Biochemist: The target is NrdH-redoxin, a small redox protein from Bacillota, and the binder is an antibody Fv.

Target sequence: MAHKVEVYVQPGCADCRQAEEFLRELGIPFESYDVTADPEAYDRLVNRYESRVTATVVIDGQVFRGFGRNREAIARALQD

Starting design: VH: QVQLVQSGAEVKKPGASVKLSCKASGFTSNAFAFSWVRQAPGQGLEWMGEIDPEDGVTNYAQKFQGRVTITADTSTSTAYMELSSLRSEDTAVYYCARTPSSLNDPDPMSFSTELKSWGQGTLVTVSS VL: DIQMTQSPSSLSASVGDKVTITCHASQGISFLLAWYQQKPGKAPKPLIYAASSLHSGVPSRFSGGGSGADYTLTISSLQPEDFATYYCQQTLEVPMTFGQGTKVEIK

Backbone model:
């Protein structure tokens, strides 16, 4: 089943690189948004998703603040 | 809407400590952090530090490192700021404010944001 | 740490005037800048985030602009209720840092 996956990132973020690599290795399509270059992505992250954290991974509207700390929960959400 | 209600005014002598409280209400999400900002009479805004209650992680401005302690009680949605070794220069209005979640795990990065909701402020007067 | 410098420190203007306040960051901050209005005895009120986005309920006479390290707040037609002190804040990194403020007074 296809998921809508968004990853919110910024330059120099190791957790962000790990999140993107994880999704690519699983063959999961995702959109990547640099919150320091994209004002609309910044607005979604801060105001819609109430997060100041990169990486933030959003799967079908479910928000995971931090990739490494949520790795297993993210993997589980992608299997449903 | 989100409301932040702060404890009442304090009068302290130099060398004492003060502990202020900030109770949050009127929100439907626990995904936020508390920030503390002070303002001396006739002066600008000065950020002191923050805490995210979810992981208990704090960040302090270098100027206050060693004198400030910020804590939170998730069961009461209340943050606290304690400032020790008070001097007359610490006379100020102390505000708490809300930001989005700021989890500061070694791998993820936090950036700052605007301070969305502000408490009413607490005047602390330090006089001999 | 990113240092923020506002200009001018104060200004006097008449109702109906266009007012422009500038904010300079010690490094580029992209668009990650906020503006606040503060009236005496009150907490600061958010006006603008992300350099140019108005917070809900903020009158359209307020606008923000700029990029890189240099930003502006403009009030297109000053109203009596706009007498206040205005602060900028960079929203790129912790520690949060503010400009020193610009006091807007009626002439």
């Amino acid at each position: 089943m296809a998921h809508k996956v968004e990853v919110y990132v910024q330059p120099g973020c190791a957790d962000c690189r790990q999140a993107e690599e994880f999704l690519r290795e699983l063959g999961i399509p995702f959109e990547s948004y640099d919150v320091t270059a994209d004002p609309e992505a910044y607005d979604r992250l801060v105001n819609r998703y109430e997060s100041r954290v990169t990486a933030t991974v959003v799967i079908d509207g479910q928000v995971f603040r931090g990739f490494g700390r949520n790795r297993e929960a993210i993997a589980r959400a992608l299997q449903d | 809407q989100v409301q932040l209600v702060q404890s009442g005014a304090e009068v302290k002598k130099p060398g004492a400590s003060v502990k202020l409280s900030c109770k949050a209400s009127g929100f439907t999400s626990n995904a936020f952090a508390f920030s503390w900002v002070r303002q001396a009479p006739g002066q600008g805004l000065e950020w002191m530090g923050e805490i995210d209650p979810e992981d208990g992680v704090t960040n302090y401005a270098q100027k206050f490192q060693g004198r400030v302690t910020i804590t939170a009680d998730t069961s009461t949605s209340t943050a606290y700021m304690e400032l020790s070794s008070l001097r007359s220069e610490d006379t100020a209005v102390y505000y708490c404010a809300r930001t989005p979640s700021s989890l500061n795990d070694p791998d993820p990065m936090s950036f700052s944001t605007e301070l969305k909701s502000w408490g009413q402020g607490t005047l602390v007067t330090v006089s001999s | 740490d990113i240092q923020m410098t506002q200009s001018p420190s104060s200004l006097s203007a008449s109702v109906g005037d266009k007012v422009t306040i500038t904010c300079h960051a010690s490094q580029g901050i992209s668009f990650l800048l906020a503006w606040y209005q503060q009236k005496p005895g009150k907490a600061p009120k958010p006006l603008i985030y992300a350099a140019s986005s108005l917070h809900s309920g903020v009158p359209s006479r307020f606008s923000g602009g700029g990029s890189g390290a240099d930003y502006t707040l403009t009030i297109s037609s000053l109203q009596p209720e706009d007498f206040a002190t205005y602060y900028c804040q960079q929203t790129l990194e912790v520690p949060m840092t503010f400009g020193q403020g610009t006091k807007v007074e009626i002439k």

Where is the site?

Structural biologist: It spans the target's loops around Cys13, Thr36 and Arg52 and the helix bearing Tyr42, numbering each chain sequentially. All structures and binding changes here are computed, not measured.

Biochemist: With the starting design as baseline, what about heavy-chain L103H with light-chain F31Y/T91G?

Structural biologist: Predicted binding is reduced. Heavy-chain residue 103 trades target Arg69 for Arg65. Light-chain Tyr31 gains hydrogen bonds to the target backbone at Val35 and Asp38, but neighboring Ser30 loses its own to target Thr36, and light-chain Gly91 gives up a faint contact with target Tyr42.

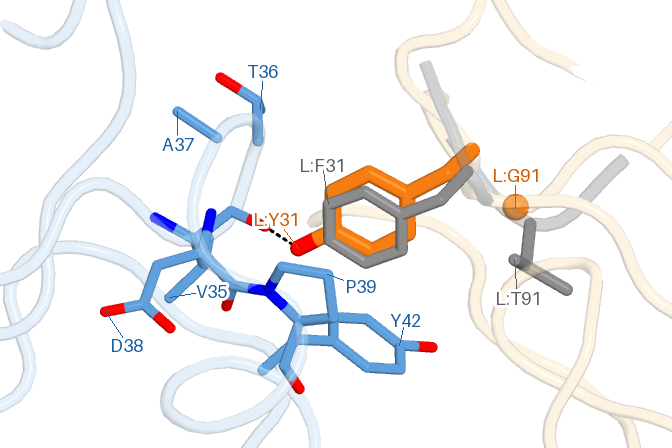
Light-chain F31Y/T91G near target Val35, Asp38 and Tyr42, with old side chains gray, new ones orange and target residues blue. Here and below, any dashes link polar atoms that lie close in one sampled model; the text goes by what most predictions agree on, which may be fewer bonds.

Biochemist: And heavy-chain P100N/T113Q with light-chain T91I?

Structural biologist: That ranks far lower, with no reliable placement on the target. Heavy-chain Pro100 and Thr113 normally rest against target Val46 and Arg52, and polar amides may fit there poorly.

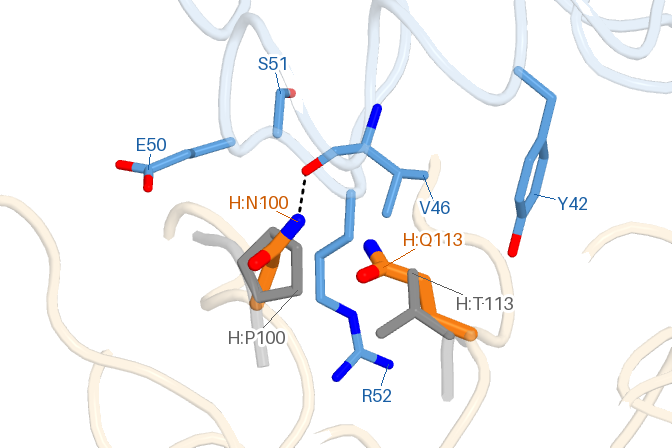
Heavy-chain P100N/T113Q beside target Val46 and Arg52.

Biochemist: What does heavy-chain A33L/T99P/T113K/K116M do?

Structural biologist: It is computed to be very unfavorable, and its placement is uncertain. The side chains that hydrogen-bond to target Arg52 and Asn47, heavy-chain Thr99 and Lys116, are gone, and the new lysine may repel Arg52.

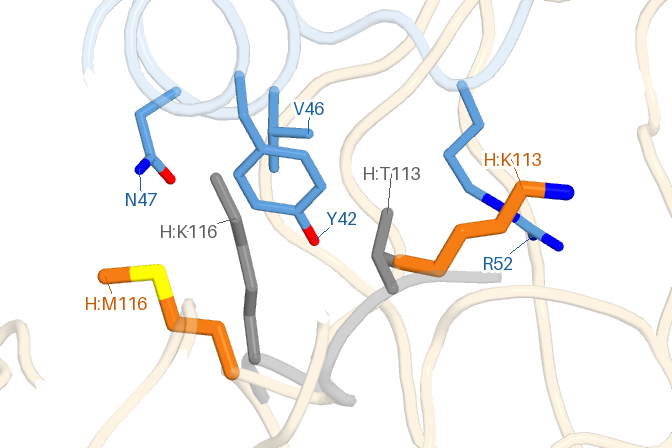
Heavy-chain T113K/K116M laid onto the baseline pose, near target Asn47 and Arg52.

Biochemist: How about heavy-chain R98N/F111E with light-chain F31Y/M96Q?

Structural biologist: Predicted binding is greatly reduced, leaving no trustworthy complex. Replacing heavy-chain Arg98 removes the salt-bridge partner of target Glu50. Glutamate probably also suits the nonpolar patch of target Tyr42, Leu45 and Val46 poorly.

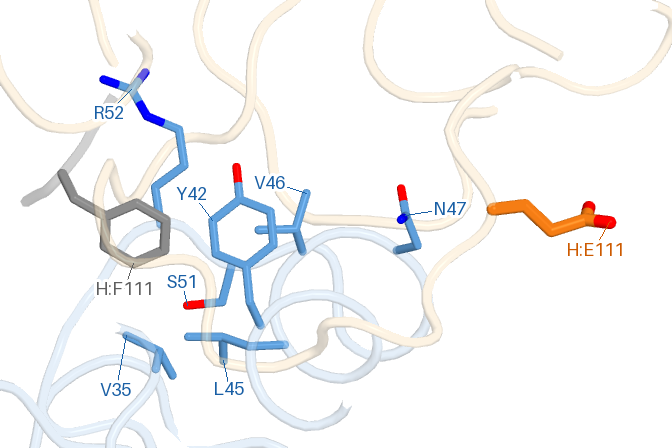
Heavy-chain F111E laid onto the baseline pose, facing target Tyr42, Leu45 and Val46.

Biochemist: And heavy-chain S101A alone?

Structural biologist: It ranks higher and becomes the baseline. Both residues make the same backbone hydrogen bonds with target Glu50 and Arg52, so the contacts don't explain the gain.

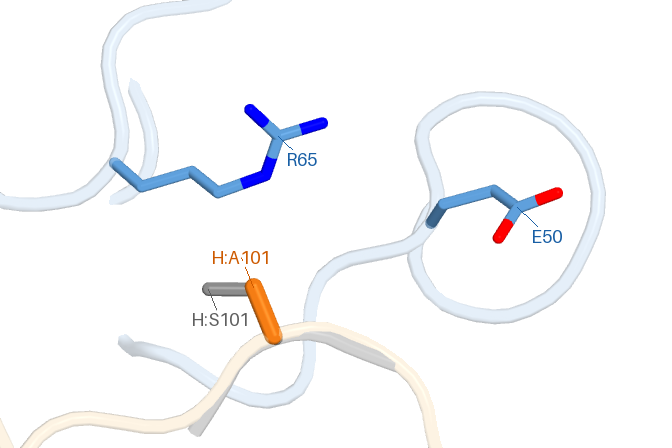
Heavy-chain S101A with target Glu50 and Arg65.

Biochemist: What about heavy-chain L103I/P108T/M109I with light-chain S53K?

Structural biologist: The modelled interface improves, and all four edits are carried forward. Light-chain Lys53 adds a salt bridge to target Glu40. In the heavy chain, Thr108 meets target Asp15, Val53 and Thr54, where proline met Val53 and Gly66, and Asp107 gains a backbone hydrogen bond with target Asp15. Both isoleucines preserve their predecessors' contacts. The charge pair and a better-seated loop may help, but neither is isolated.

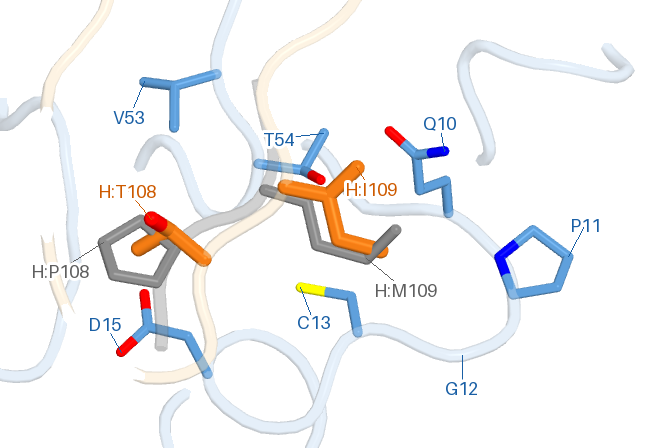
Heavy-chain P108T/M109I among target Gln10, Cys13, Asp15 and Thr54.

Biochemist: How does heavy-chain F111I fare?

Structural biologist: Predicted binding is about unchanged, so the baseline stays. Isoleucine loses target Leu45, Val46 and Val53 but retains Tyr42 and the backbone hydrogen bonds to Arg52, suggesting the aromatic ring is dispensable.

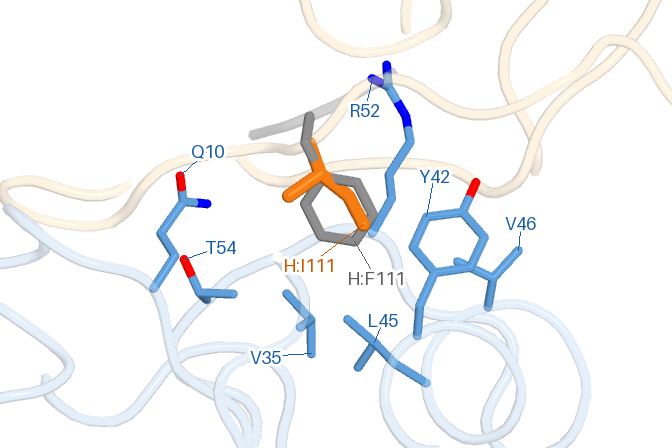
Heavy-chain F111I near target Tyr42, Leu45 and Arg52.

Biochemist: And heavy-chain I103Y/I109N/E114V with light-chain Y49N?

Structural biologist: This variant ranks lower. Heavy-chain Val114 cannot make glutamate's hydrogen bond to target Tyr42, although neighbors form new ones. Light-chain Asn49 still bonds to target Asp43 but no longer reaches Asn47. Either loss could contribute.

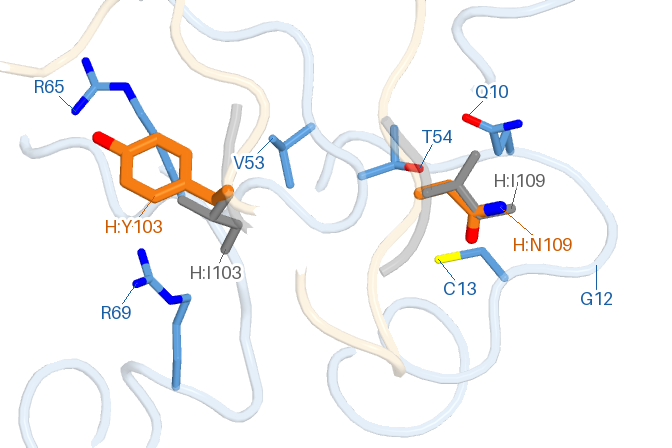
Heavy-chain I103Y/I109N with target Cys13, Arg65 and Arg69.

Biochemist: What of heavy-chain E54Y/I103L/T113Y with light-chain T91L?

Structural biologist: The modelled interface deteriorates sharply. Heavy-chain residue 113 leaves target Arg52 for Tyr42 and Asn47. Heavy-chain Ala101 loses its backbone bond to target Arg52, and heavy-chain Asp105 its salt bridge to target Arg69. Added bulk may displace the loop.

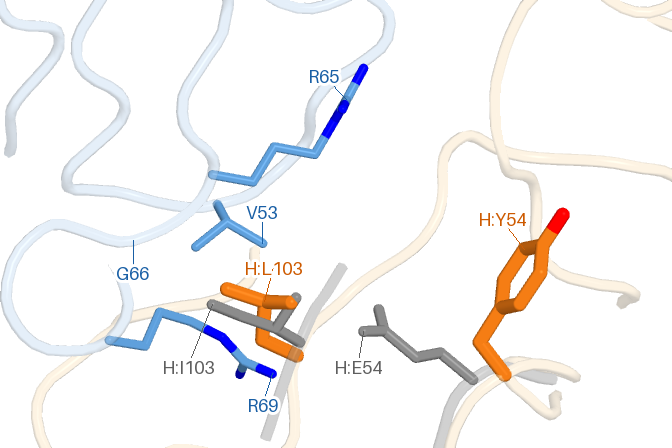
Heavy-chain E54Y/I103L near target Val53, Arg65 and Arg69.

Biochemist: And heavy-chain D52N/F111G with light-chain F31N/A50K?

Structural biologist: It ranks much lower, without a dependable pose. Heavy-chain Phe111 and light-chain Phe31 and Ala50 all touch target Tyr42 in the baseline, so removing two rings and adding a charge plausibly dismantles that cluster.

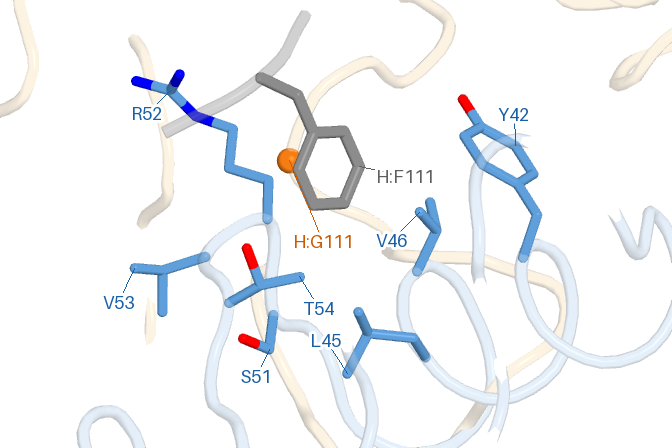
Heavy-chain F111G laid onto the baseline pose, near target Tyr42 and Arg52.

Biochemist: What happens with heavy-chain I103W/I109Y/S110F and light-chain F31L?

Structural biologist: Predicted binding is strongly reduced. The heavy-chain aromatics add contacts, including target Gly12 and Arg65. But where light-chain Phe31 covered target Thr36 through Pro39 and Tyr42, leucine holds only Pro39, and heavy-chain Ala101 loses its bond to target Arg52. Those losses may outweigh the gains.

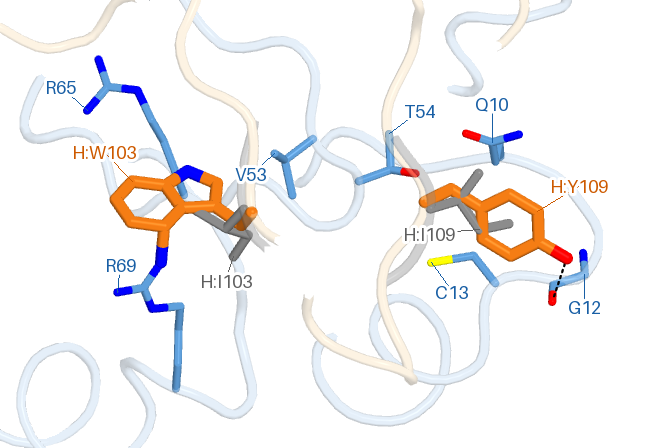
Heavy-chain I103W/I109Y beside target Gly12, Cys13 and Arg65.

Biochemist: And heavy-chain T108Q by itself?

Structural biologist: That is computed to be highly unfavorable. Glutamine exchanges target Thr54 for Gly66, while polar links to target Gln18, Asn47 and Arg69 disappear elsewhere. Since proline and threonine are both accommodated, this spot seems to need a compact residue.

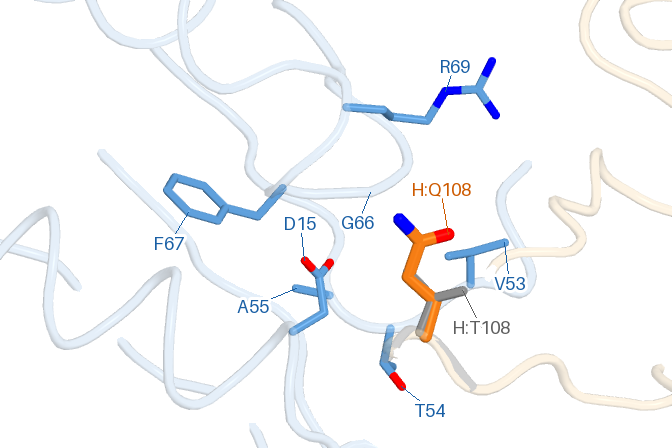
Heavy-chain T108Q among target Asp15, Val53, Thr54 and Gly66.

Biochemist: How about heavy-chain N104S/D107N/F111L?

Structural biologist: Predicted binding is improved, making this the baseline. Heavy-chain Asn107 keeps the backbone bonds with target Ala14 and Asp15 while shedding a negative charge, which may ease repulsion from Asp15. Heavy-chain Leu111 covers less than phenylalanine but retains target Tyr42, and the new serine makes no lasting contact. Salt bridges to target Glu50 and Arg69 are lost, and no single edit can take the credit.

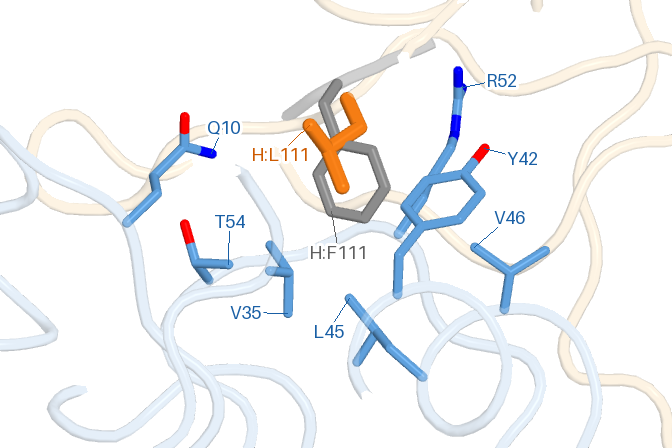
Heavy-chain F111L near target Tyr42, Leu45 and Arg52.

Biochemist: What does heavy-chain P100R do?

Structural biologist: It ranks about level and is not kept. Arginine adds hydrogen bonds to target Val46 and Asn47, but heavy-chain Ala101 and Ser112 lose theirs to target Arg52, perhaps cancelling the benefit.

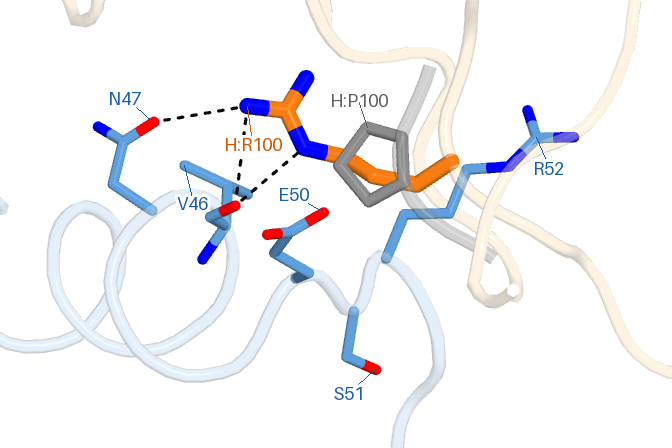
Heavy-chain P100R beside target Val46, Asn47 and Arg52.

Biochemist: And heavy-chain R98K/S102R/L111A?

Structural biologist: The modelled interface deteriorates greatly. Heavy-chain Arg102 puts a positive charge against target Arg52, which serine only grazed, and heavy-chain Ala111 falls short of target Tyr42. Repulsion and lost packing are both plausible causes.

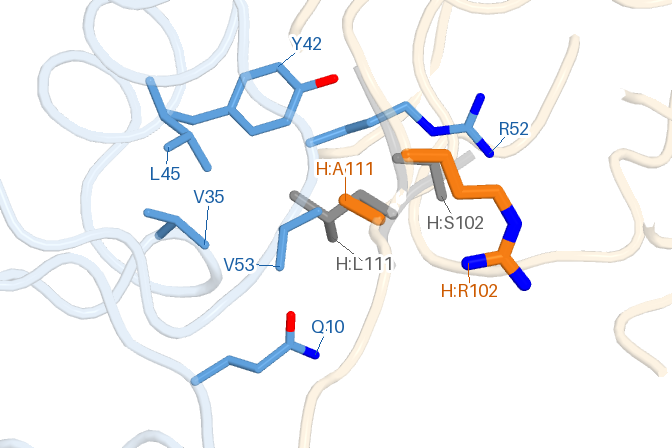
Heavy-chain S102R/L111A with target Tyr42, Arg52 and Val53.

Biochemist: What about heavy-chain T99S/I103V/S110N?

Structural biologist: Predicted binding is essentially unchanged, and the baseline stands. Serine loosens threonine's contact with target Arg52, valine keeps target Val53 and Arg69 while adding Arg65, and heavy-chain residue 110 stays marginal.

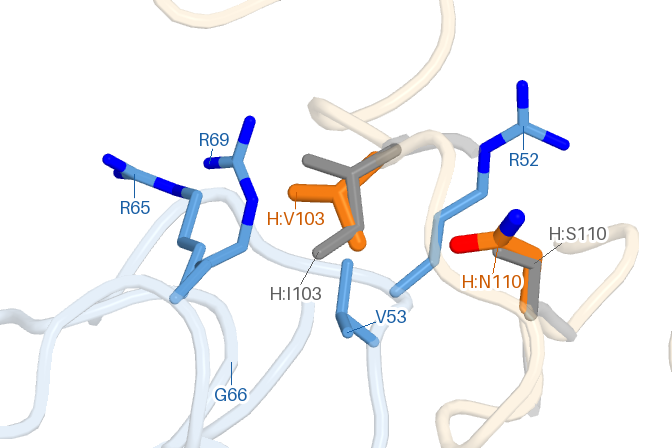
Heavy-chain I103V/S110N near target Arg52, Val53 and Arg69.

Biochemist: Which design is best overall?

Structural biologist: The one carrying heavy-chain S101A/L103I/N104S/D107N/P108T/M109I/F111L and light-chain S53K. It ranks far higher than the start, with a confidently predicted interface.

Final design: VH: QVQLVQSGAEVKKPGASVKLSCKASGFTSNAFAFSWVRQAPGQGLEWMGEIDPEDGVTNYAQKFQGRVTITADTSTSTAYMELSSLRSEDTAVYYCARTPASISDPNTISLSTELKSWGQGTLVTVSS VL: DIQMTQSPSSLSASVGDKVTITCHASQGISFLLAWYQQKPGKAPKPLIYAASKLHSGVPSRFSGGGSGADYTLTISSLQPEDFATYYCQQTLEVPMTFGQGTKVEIK

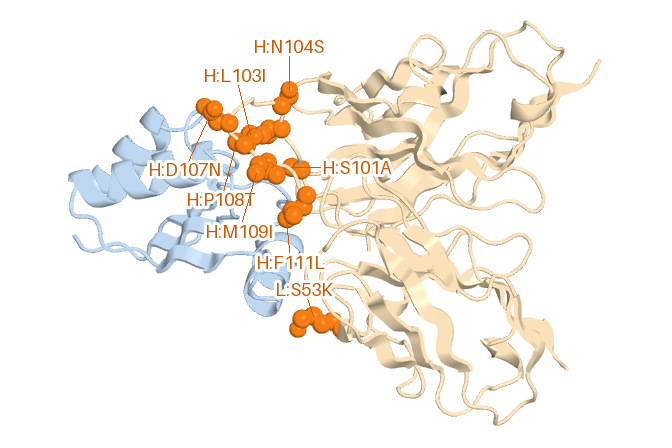
The whole final complex, with the target pale blue, the binder pale orange and side chains that differ from the start as orange spheres.

Biochemist: So what does this target want from a binder?

Structural biologist: The predictions favor a heavy-chain CDR3 loop whose backbone, at positions 101, 107, 109 and 111, hydrogen-bonds with target Ala14, Asp15, Arg52 and Thr54. Within that loop they prefer alanine over serine at 101, a compact residue at 108, an aliphatic one at 103, possibly a neutral one at 107, and a hydrophobe at 111 long enough to reach target Tyr42. Light-chain Phe31 also covers that tyrosine, while heavy-chain Glu50 and light-chain Lys53 complement the charges of target Arg52 and Glu40.

They disfavor glutamine at heavy-chain 108. Less certainly, since the edits come in groups, they also disfavor tiny or charged residues at heavy-chain 111, replacing light-chain Phe31, positive charge near target Arg52, and extra bulk that costs backbone hydrogen bonds.